The nanobody covers one face of a CUB domain from mouse neuropilin-1: a stretch of β-sheet with exposed hydrophobic side chains, bordered by loops and a couple of acidic residues. All structures and outcomes below come from a structural model, so they are plausible predictions that no experiment has checked.

Target sequence: CSQNYTAPTGVIKSPGFPEKYPNSLECTYIIFAPKMSEIILEFESFDLEQDSNPPGGMFCRYDRLEIWDGFPEVGPHIGRYCGQKTPGRIRSSSGVLSMVFYTDSAIAKEGFSANYSVL

Starting nanobody: QVQLVESGGGLVQPGGSLRLSCAASGFSLSDGIPIWVRQAPGKGPEWIAYIIEEGPFFRDDSTKGRFTISRDNAKNTLYLQMTSLKPEDTALYYCARLKIGRRLQTYRGPGTQVTVSS

Structure prediction before any mutation:
């Protein structure tokens, strides 16, 4: 389910979208913009299992989409997302934008569909 | 049993040069995406250069003109040749290898310090 993206535009969807996503996923999506171009990512749809009562304010502990400006775990972390609220427009100025989609819950939702453009 | 070990860092004057090495064991550097990353004091990590099938890529034009990334598959070693070093290049430099598949596999080394000062 993991994929690299080098085209100037593209569509990235969770496995099975718009049907419910499988559990136990760790899908990595990396967008490369080789000239340090800005990458714009926008979500048309977003529905992941909500983390309704996180202890200590730790949100999205289970099903989640994590986004980095750069490579996963190596670049600055942009955010961690779950629930039904569509993430706002995501921008990367480093020339690499990555996402990791984790699922480990038995409760699944539609997942997500996002468009990206390299400017 | 997998390991990445950087070497070649040190103290250097502005305008100087260093060659960093990253020796890999327990896996092949030709398998996945090799990356050089640096982290300056008080700042977040930033990738400097990486190699994919389309070739090597650099974060910006200023590092592209001063730095060169290369890989020796026979020695399973990644290199970063740095020239015209500036004080703002002072950072911990480490290599990483990402392998994308069913799961993300990330290996990284402990890093080698580069200090550029008069």
């Amino acid at each position: 389910c993991s994929q690299n993206y080098t085209a100037p535009t593209g569509v990235i969807k969770s496995p099975g979208f718009p049907e419910k996503y499988p559990n136990s996923l760790e899908c990595t999506y990396i967008i490369f913009a080789p000239k340090m171009s800005e990458i714009i990512l926008e979500f048309e749809s977003f529905d992941l299992e909500q983390d309704s009562n996180p202890p200590g304010g730790m949100f999205c502990r289970y099903d989640r989409l994590e986004i980095w400006d750069g490579f996963p775990e190596v670049g600055p972390h942009i955010g961690r997302y779950c629930g039904q609220k569509t993430p706002g427009r995501i921008r990367s100025s480093s020339g690499v934008l990555s996402m990791v989609f984790y699922t480990d819950s038995a409760i699944a939702k539609e997942g997500f569909s996002a468009n990206y453009s390299v400017l | 049993q997998v390991q990445l070990v950087e070497s070649g860092g040190g103290l250097v004057q502005p305008g100087g040069s260093l060659r960093l090495s990253c020796a890999a064991s327990g896996f092949s550097l030709s398998d996945g995406i090799p990356i050089w990353v640096r982290q300056a004091p008080g700042k977040g990590p930033e990738w400097i250069a990486y190699i994919i099938e389309e070739g090597p890529f650099f974060r910006d034009d200023s590092t592209k003109g001063r730095f060169t990334i290369s890989r020796d598959n026979a020695k399973n070693t990644l290199y970063l040749q740095m020239t015209s070093l500036k004080p703002e290049d002072t950072a911990l430099y480490y290599c990483a290898r990402l392998k994308i598949g069913r799961r993300l596999q990330t290996y990284r080394g402990p890093g080698t310090q580069v200090t550029v000062s008069s």

Numbering runs sequentially along each chain, with no antibody scheme applied. On the target, E26, T28, I30, F32 and V96 lie in strands, next to a loop running from G70 to P76. Every edit is in the binder, and each mutant is built on and compared with the best design so far, initially the starting nanobody.

## Mutant 1: R102→N

R102 in CDR3 only grazes target E26. The edit is predicted to be neutral and is not kept. Asparagine stays just as peripheral, which suggests that the charge here contributes little.

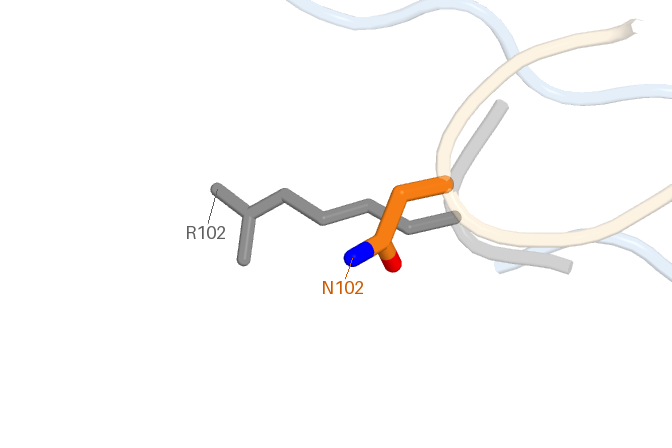
Close-up of R102→N, with the old side chain gray and the new one orange; target residues, blue in these close-ups, are too distant to appear here. Dashes in these pictures mark polar contacts in a single prediction; some don't hold up in repeat predictions, and the text doesn't count them.

## Mutant 2: I35→N + L104→Y

I35 in CDR1 rests against target F71. L104 in CDR3 touches target P72 and E73, and its backbone hydrogen-bonds to E26. The pair is predicted to destabilize the complex severely and is dropped. No reliable binding pose emerges, so there are no new contacts to interpret. A polar amide beside a phenyl ring could be costly, as could the bulk of tyrosine.

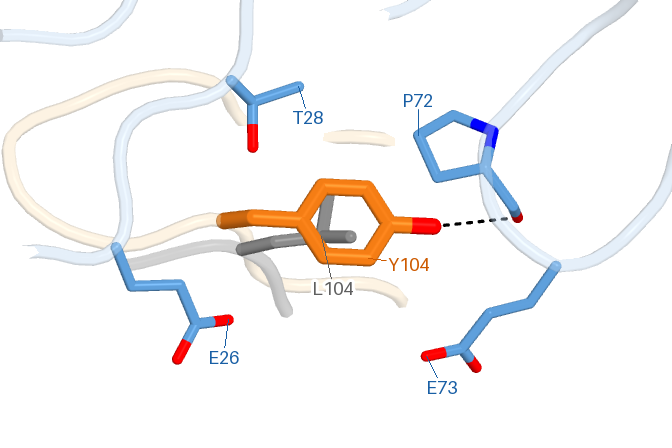
L104→Y with target E26, T28, P72 and E73.

## Mutant 3: I33→L + R103→M

I33 in CDR1 lightly brushes target N4, F32 and F71, while R103 in CDR3 forms a salt bridge with target E26. Predicted binding is weaker, so neither edit stays. L33 settles against F32 and F71, and M103 still lies against E26 but has no charge to pair with it. Binder I52 also loses F32. The missing salt bridge may outweigh any gain in packing.

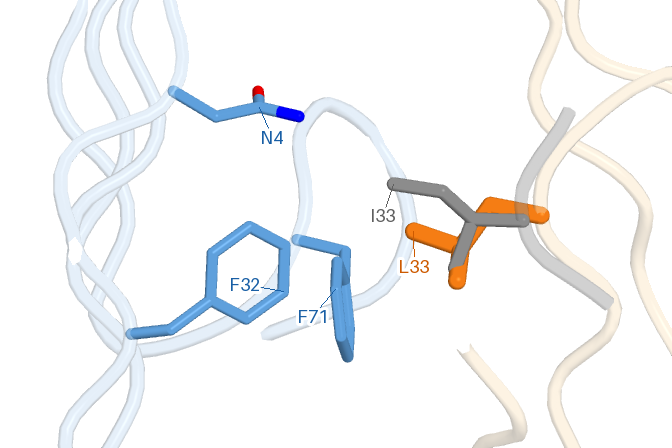
I33→L with target N4, F32 and F71.

## Mutant 4: F57→Y + L98→V

F57 in CDR2 contacts target P34, and L98 in CDR3 sits on target F71 and P72. The computed result is essentially unchanged, and the starting design stands. Y57 has no stable partner, and V98 only just reaches the loop. Elsewhere, binder I33, E46 and R59 gain contacts while those to target M36 and between I52 and F32 disappear, so gains and losses may cancel.

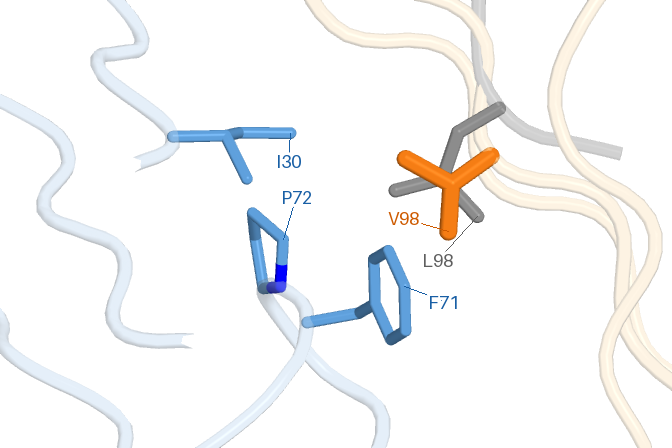
L98→V with target I30, F71 and P72.

## Mutant 5: Y50→F + L104→F

Y50 in CDR2 lies against target F32, F71 and V96. L104 holds its backbone hydrogen bond to target E26 and touches P72 and E73. This combination is computed to be highly unfavorable and is discarded. F50 keeps the same partners, but the pose shifts, and F104 now meets target T28, I30, F71 and P72 without the hydrogen bond. The larger ring may pull CDR3 out of position, although losing the Y50 hydroxyl could also matter.

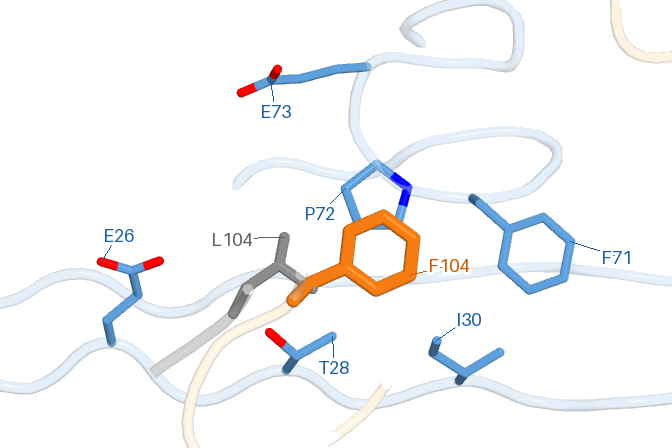
L104→F with target E26, T28, I30 and F71 to E73.

## Mutant 6: I52→P + I100→F

I52 in CDR2 touches target F32, and I100 in CDR3 covers target S2, T28 and I30. Together the edits are predicted to be deleterious, and both are left behind. P52 loses F32, while F100 gives up T28 and reaches Q3 and N4. Binder F57 and R59 lose contacts too, which would fit proline distorting CDR2, but the two edits cannot be separated.

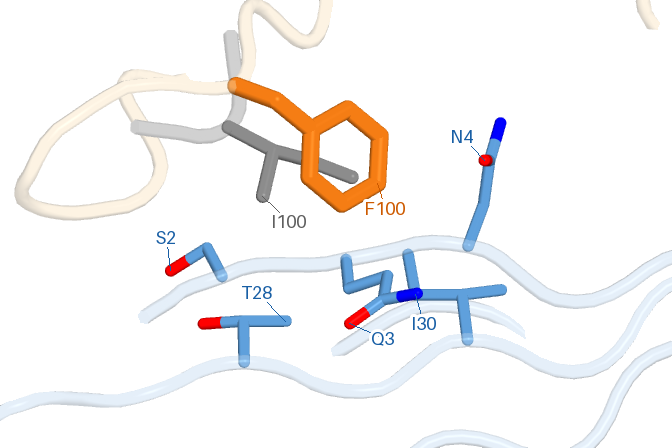
I100→F with target S2, Q3, N4, T28 and I30.

## Mutant 7: E54→L

E54 in CDR2 makes only glancing contact with target T6. Predicted binding stays about the same, so E54 remains. Leucine does pack against T6, but contacts with target M36 and I30 are lost elsewhere. A small hydrophobic contact at the rim seems to bring no net benefit.

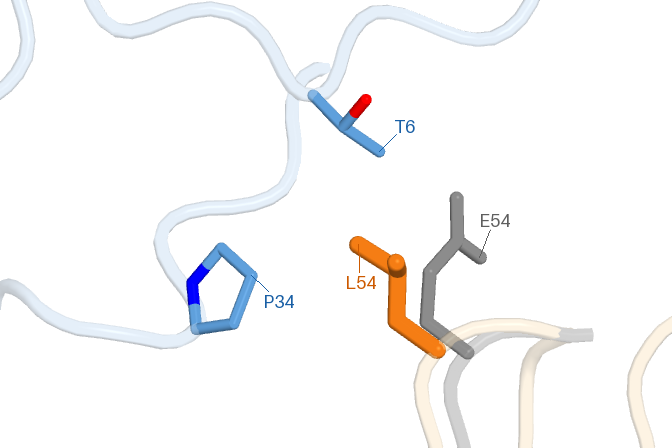
E54→L with target T6 and P34.

## Mutant 8: I33→A + R103→T

I33 sits loosely by target N4, F32 and F71, and R103 pairs with target E26. The mutant is predicted to destabilize the complex and is not adopted. A33 just skims F32, and T103 makes no lasting contact. As in mutant 3, the lost salt bridge is a plausible cause, though trimming position 33 may add to the cost.

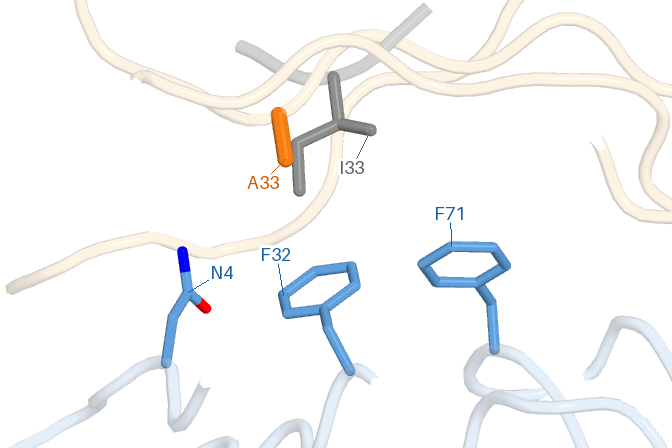
I33→A with target N4, F32 and F71.

## Mutant 9: I52→L + F57→T

In CDR2, I52 leans on target F32 and F57 on target P34. The pair is computed to be favorable, making this the best design so far. L52 and T57 keep those same partners, while binder R59 moves from target M36 to S94 and I100 loses I30. Leucine may fit the F32 ring more comfortably, but the contacts do not clearly explain the gain.

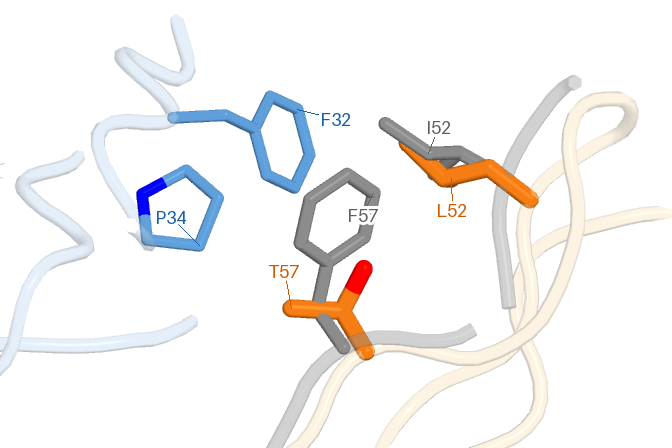
I52→L + F57→T with target F32 and P34.

## Mutant 10: G55→R + T106→V

G55 in CDR2 has no regular target partner. T106 in CDR3 touches target E73 and hydrogen-bonds to it. Predicted binding is stronger, and both edits are carried forward. R55 also stays clear of the target, V106 packs against E73 without the hydrogen bond, and binder T57 leaves P34. An exposed hydrogen bond competes with water and may be worth little, but either edit could be responsible for the improvement.

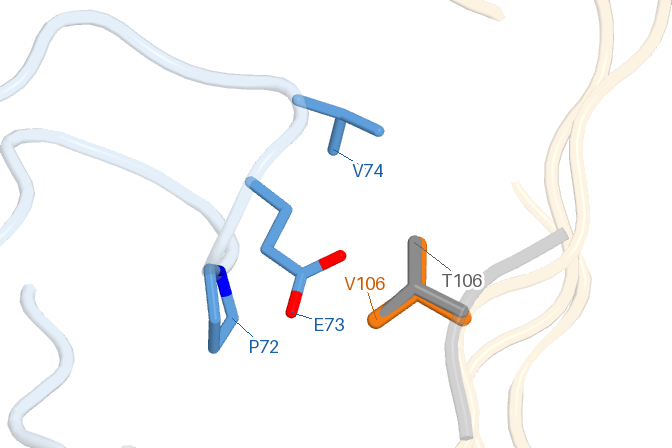
T106→V with target P72, E73 and V74.

## Mutant 11: T57→F

T57 now has no consistent contact with the target. Restoring phenylalanine is predicted to be neutral, so threonine stays. The ring only grazes target P34. This indifference hints that I52→L was the useful half of mutant 9, although the background has changed since then.

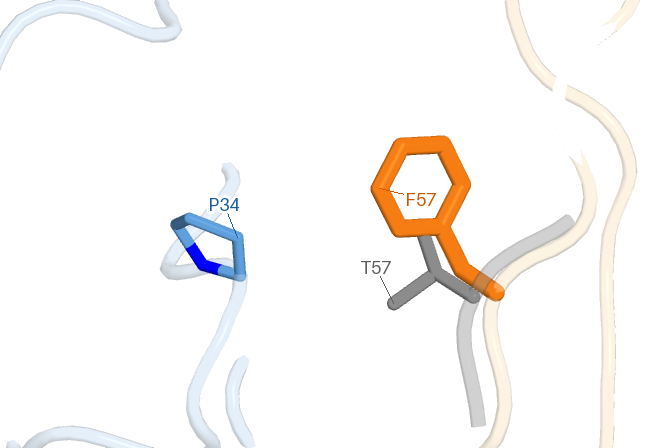
T57→F with target P34.

## Mutant 12: I35→W

I35 packs against target F71. This single edit is predicted to be strongly deleterious and is rejected. W35 reaches both I30 and F71 on the target, but binder L98 loses F71, P45 loses G75 and I100 loses Q3. The indole is probably too large for the space and makes its contacts at the expense of other residues.

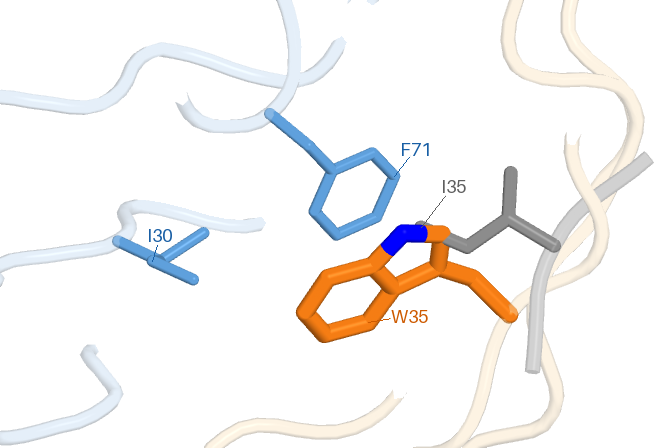
I35→W with target I30 and F71.

## Mutant 13: Y50→A + R59→L

Within CDR2, Y50 spans target F32 and F71, and R59 lies against target S94. Predicted binding is far weaker, and neither edit is retained. A50 keeps only F71, and L59 hardly reaches S93 and S94. Framework residue W47 of the binder also loses its hydrogen bond to the S94 backbone. Removing the ring likely leaves a gap in the hydrophobic center, though R59→L may share the blame.

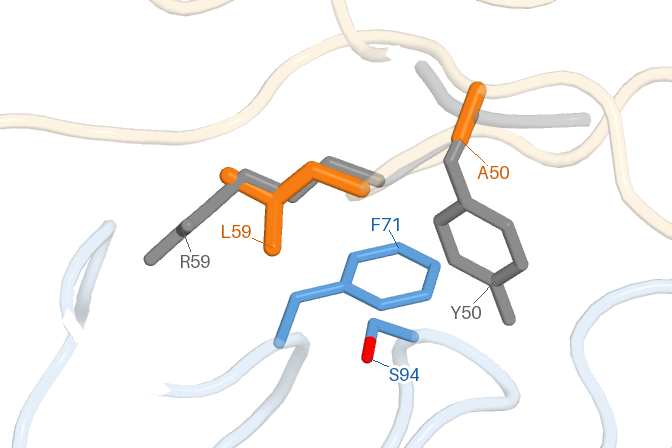
Y50→A + R59→L with target F71 and S94, the old binder overlaid on the new pose.

## Mutant 14: L98→V

L98 contacts target F71 and P72. Valine is predicted to stabilize the complex and joins the best design so far. It keeps both partners, while binder I33 gains target F71, I100 regains I30, and P45 moves from V74 to P76. A shorter side chain may let its neighbors settle closer. The same edit was part of neutral mutant 4, where F57→Y or the earlier background may have masked the benefit.

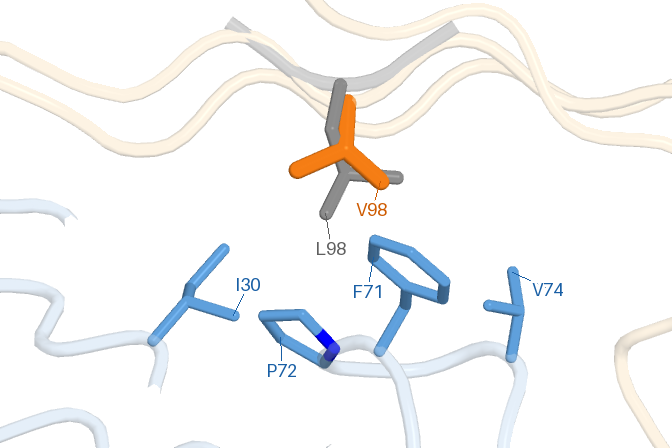
L98→V with target I30, F71, P72 and V74.

## Mutant 15: P34→A + R55→E

Neither binder P34 in CDR1 nor R55 in CDR2 engages the target consistently. The computed effect is negligible, and the pair is not kept. The new residues remain uninvolved. Elsewhere, binder K64 approaches the like-charged target K35, V98 loses F71 and L104 gains E73. Since reversing the charge at 55 is tolerated, a positive charge there probably does not explain mutant 10.

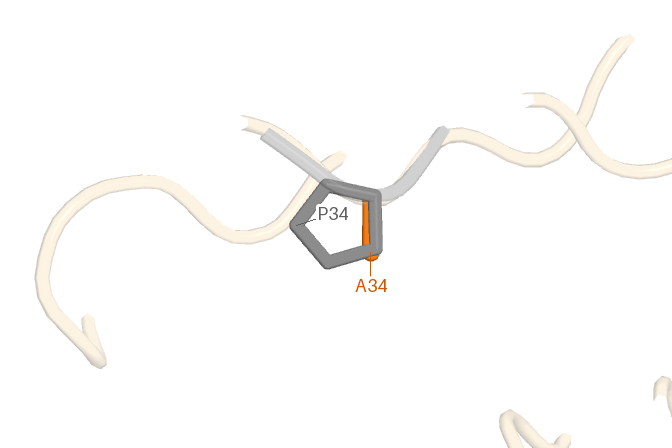
Binder P34→A, with no target residue near enough to draw.

## Mutant 16: V98→M + R103→H

V98 rests on target F71 and P72, and R103 makes the salt bridge to target E26. The mutant is computed to be unfavorable and is set aside. H103 offers E26 only a hydrogen bond. M98 keeps both loop partners, but the neighboring contacts gained in mutant 14 vanish. Extra length at 98 and lost charge at 103 could both contribute.

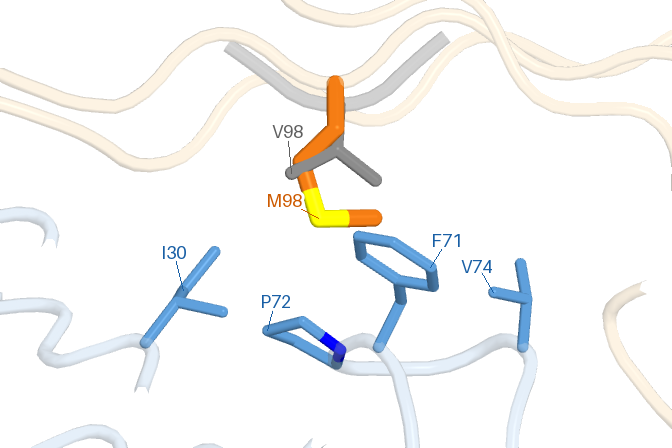
V98→M with target I30, F71, P72 and V74.

## Mutant 17: I35→M + I100→W

I35 touches target F71, and I100 lies across target S2, Q3, T28 and I30. These edits are predicted to destabilize the complex greatly and are not carried forward. M35 still meets F71, while W100 spreads over S2, N4, T28, I30 and F32. The contacts do not account for so large a loss, though strain from fitting longer or bulkier side chains is possible.

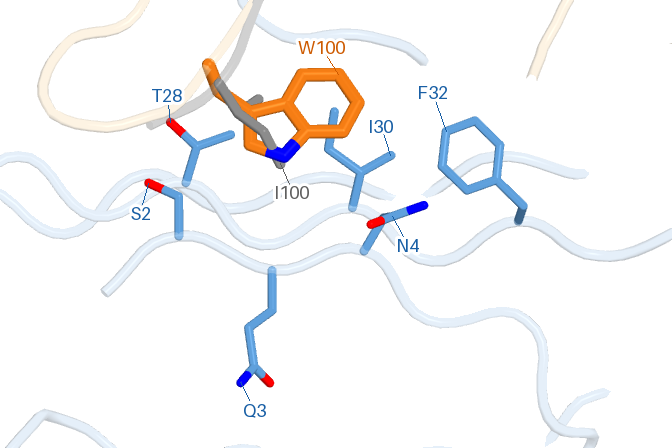
I100→W with target S2, Q3, N4, T28, I30 and F32.

## What this target wants from a binder

The best design overall is mutant 14, which carries I52→L + G55→R + F57→T + L98→V + T106→V. Its interface is modelled with confidence, and its predicted binding is much stronger than that of the starting nanobody.

Final sequence: QVQLVESGGGLVQPGGSLRLSCAASGFSLSDGIPIWVRQAPGKGPEWIAYILEERPTFRDDSTKGRFTISRDNAKNTLYLQMTSLKPEDTALYYCARVKIGRRLQVYRGPGTQVTVSS

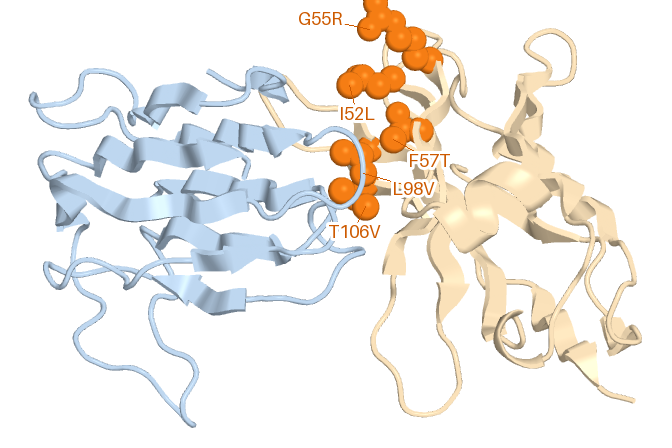
The final complex, with the target pale blue, the binder pale orange and side chains that differ from the start as orange spheres.

The predictions favor a closely fitted hydrophobic cluster around target F71 and F32. Binder W47 and Y50 supply the aromatic rings, and I33, I35, L52 and V98 fill in with modest aliphatic side chains. W47 also hydrogen-bonds to the target S94 backbone, though it is never varied. The clearest single-edit evidence supports isoleucine over tryptophan at 35 and valine over leucine at 98.

In CDR3, the model favors I100 on the target's strands, R103 paired with target E26, and L104 with its backbone bonded to that same residue. Every mutant that replaces one of these three fares worse, although always with a second edit present. Position 106 accepts valine against target E73, and binder positions 34, 54, 55, 57 and 102 appear tolerant of the changes tried.

The predictions argue against bulky or polar residues at 35, aromatics at 100 and 104, stripping the ring from 50 and giving up the charge at 103. On this surface, a side chain that touches more of the target can still weaken predicted binding, probably because it disturbs the fit of its neighbors.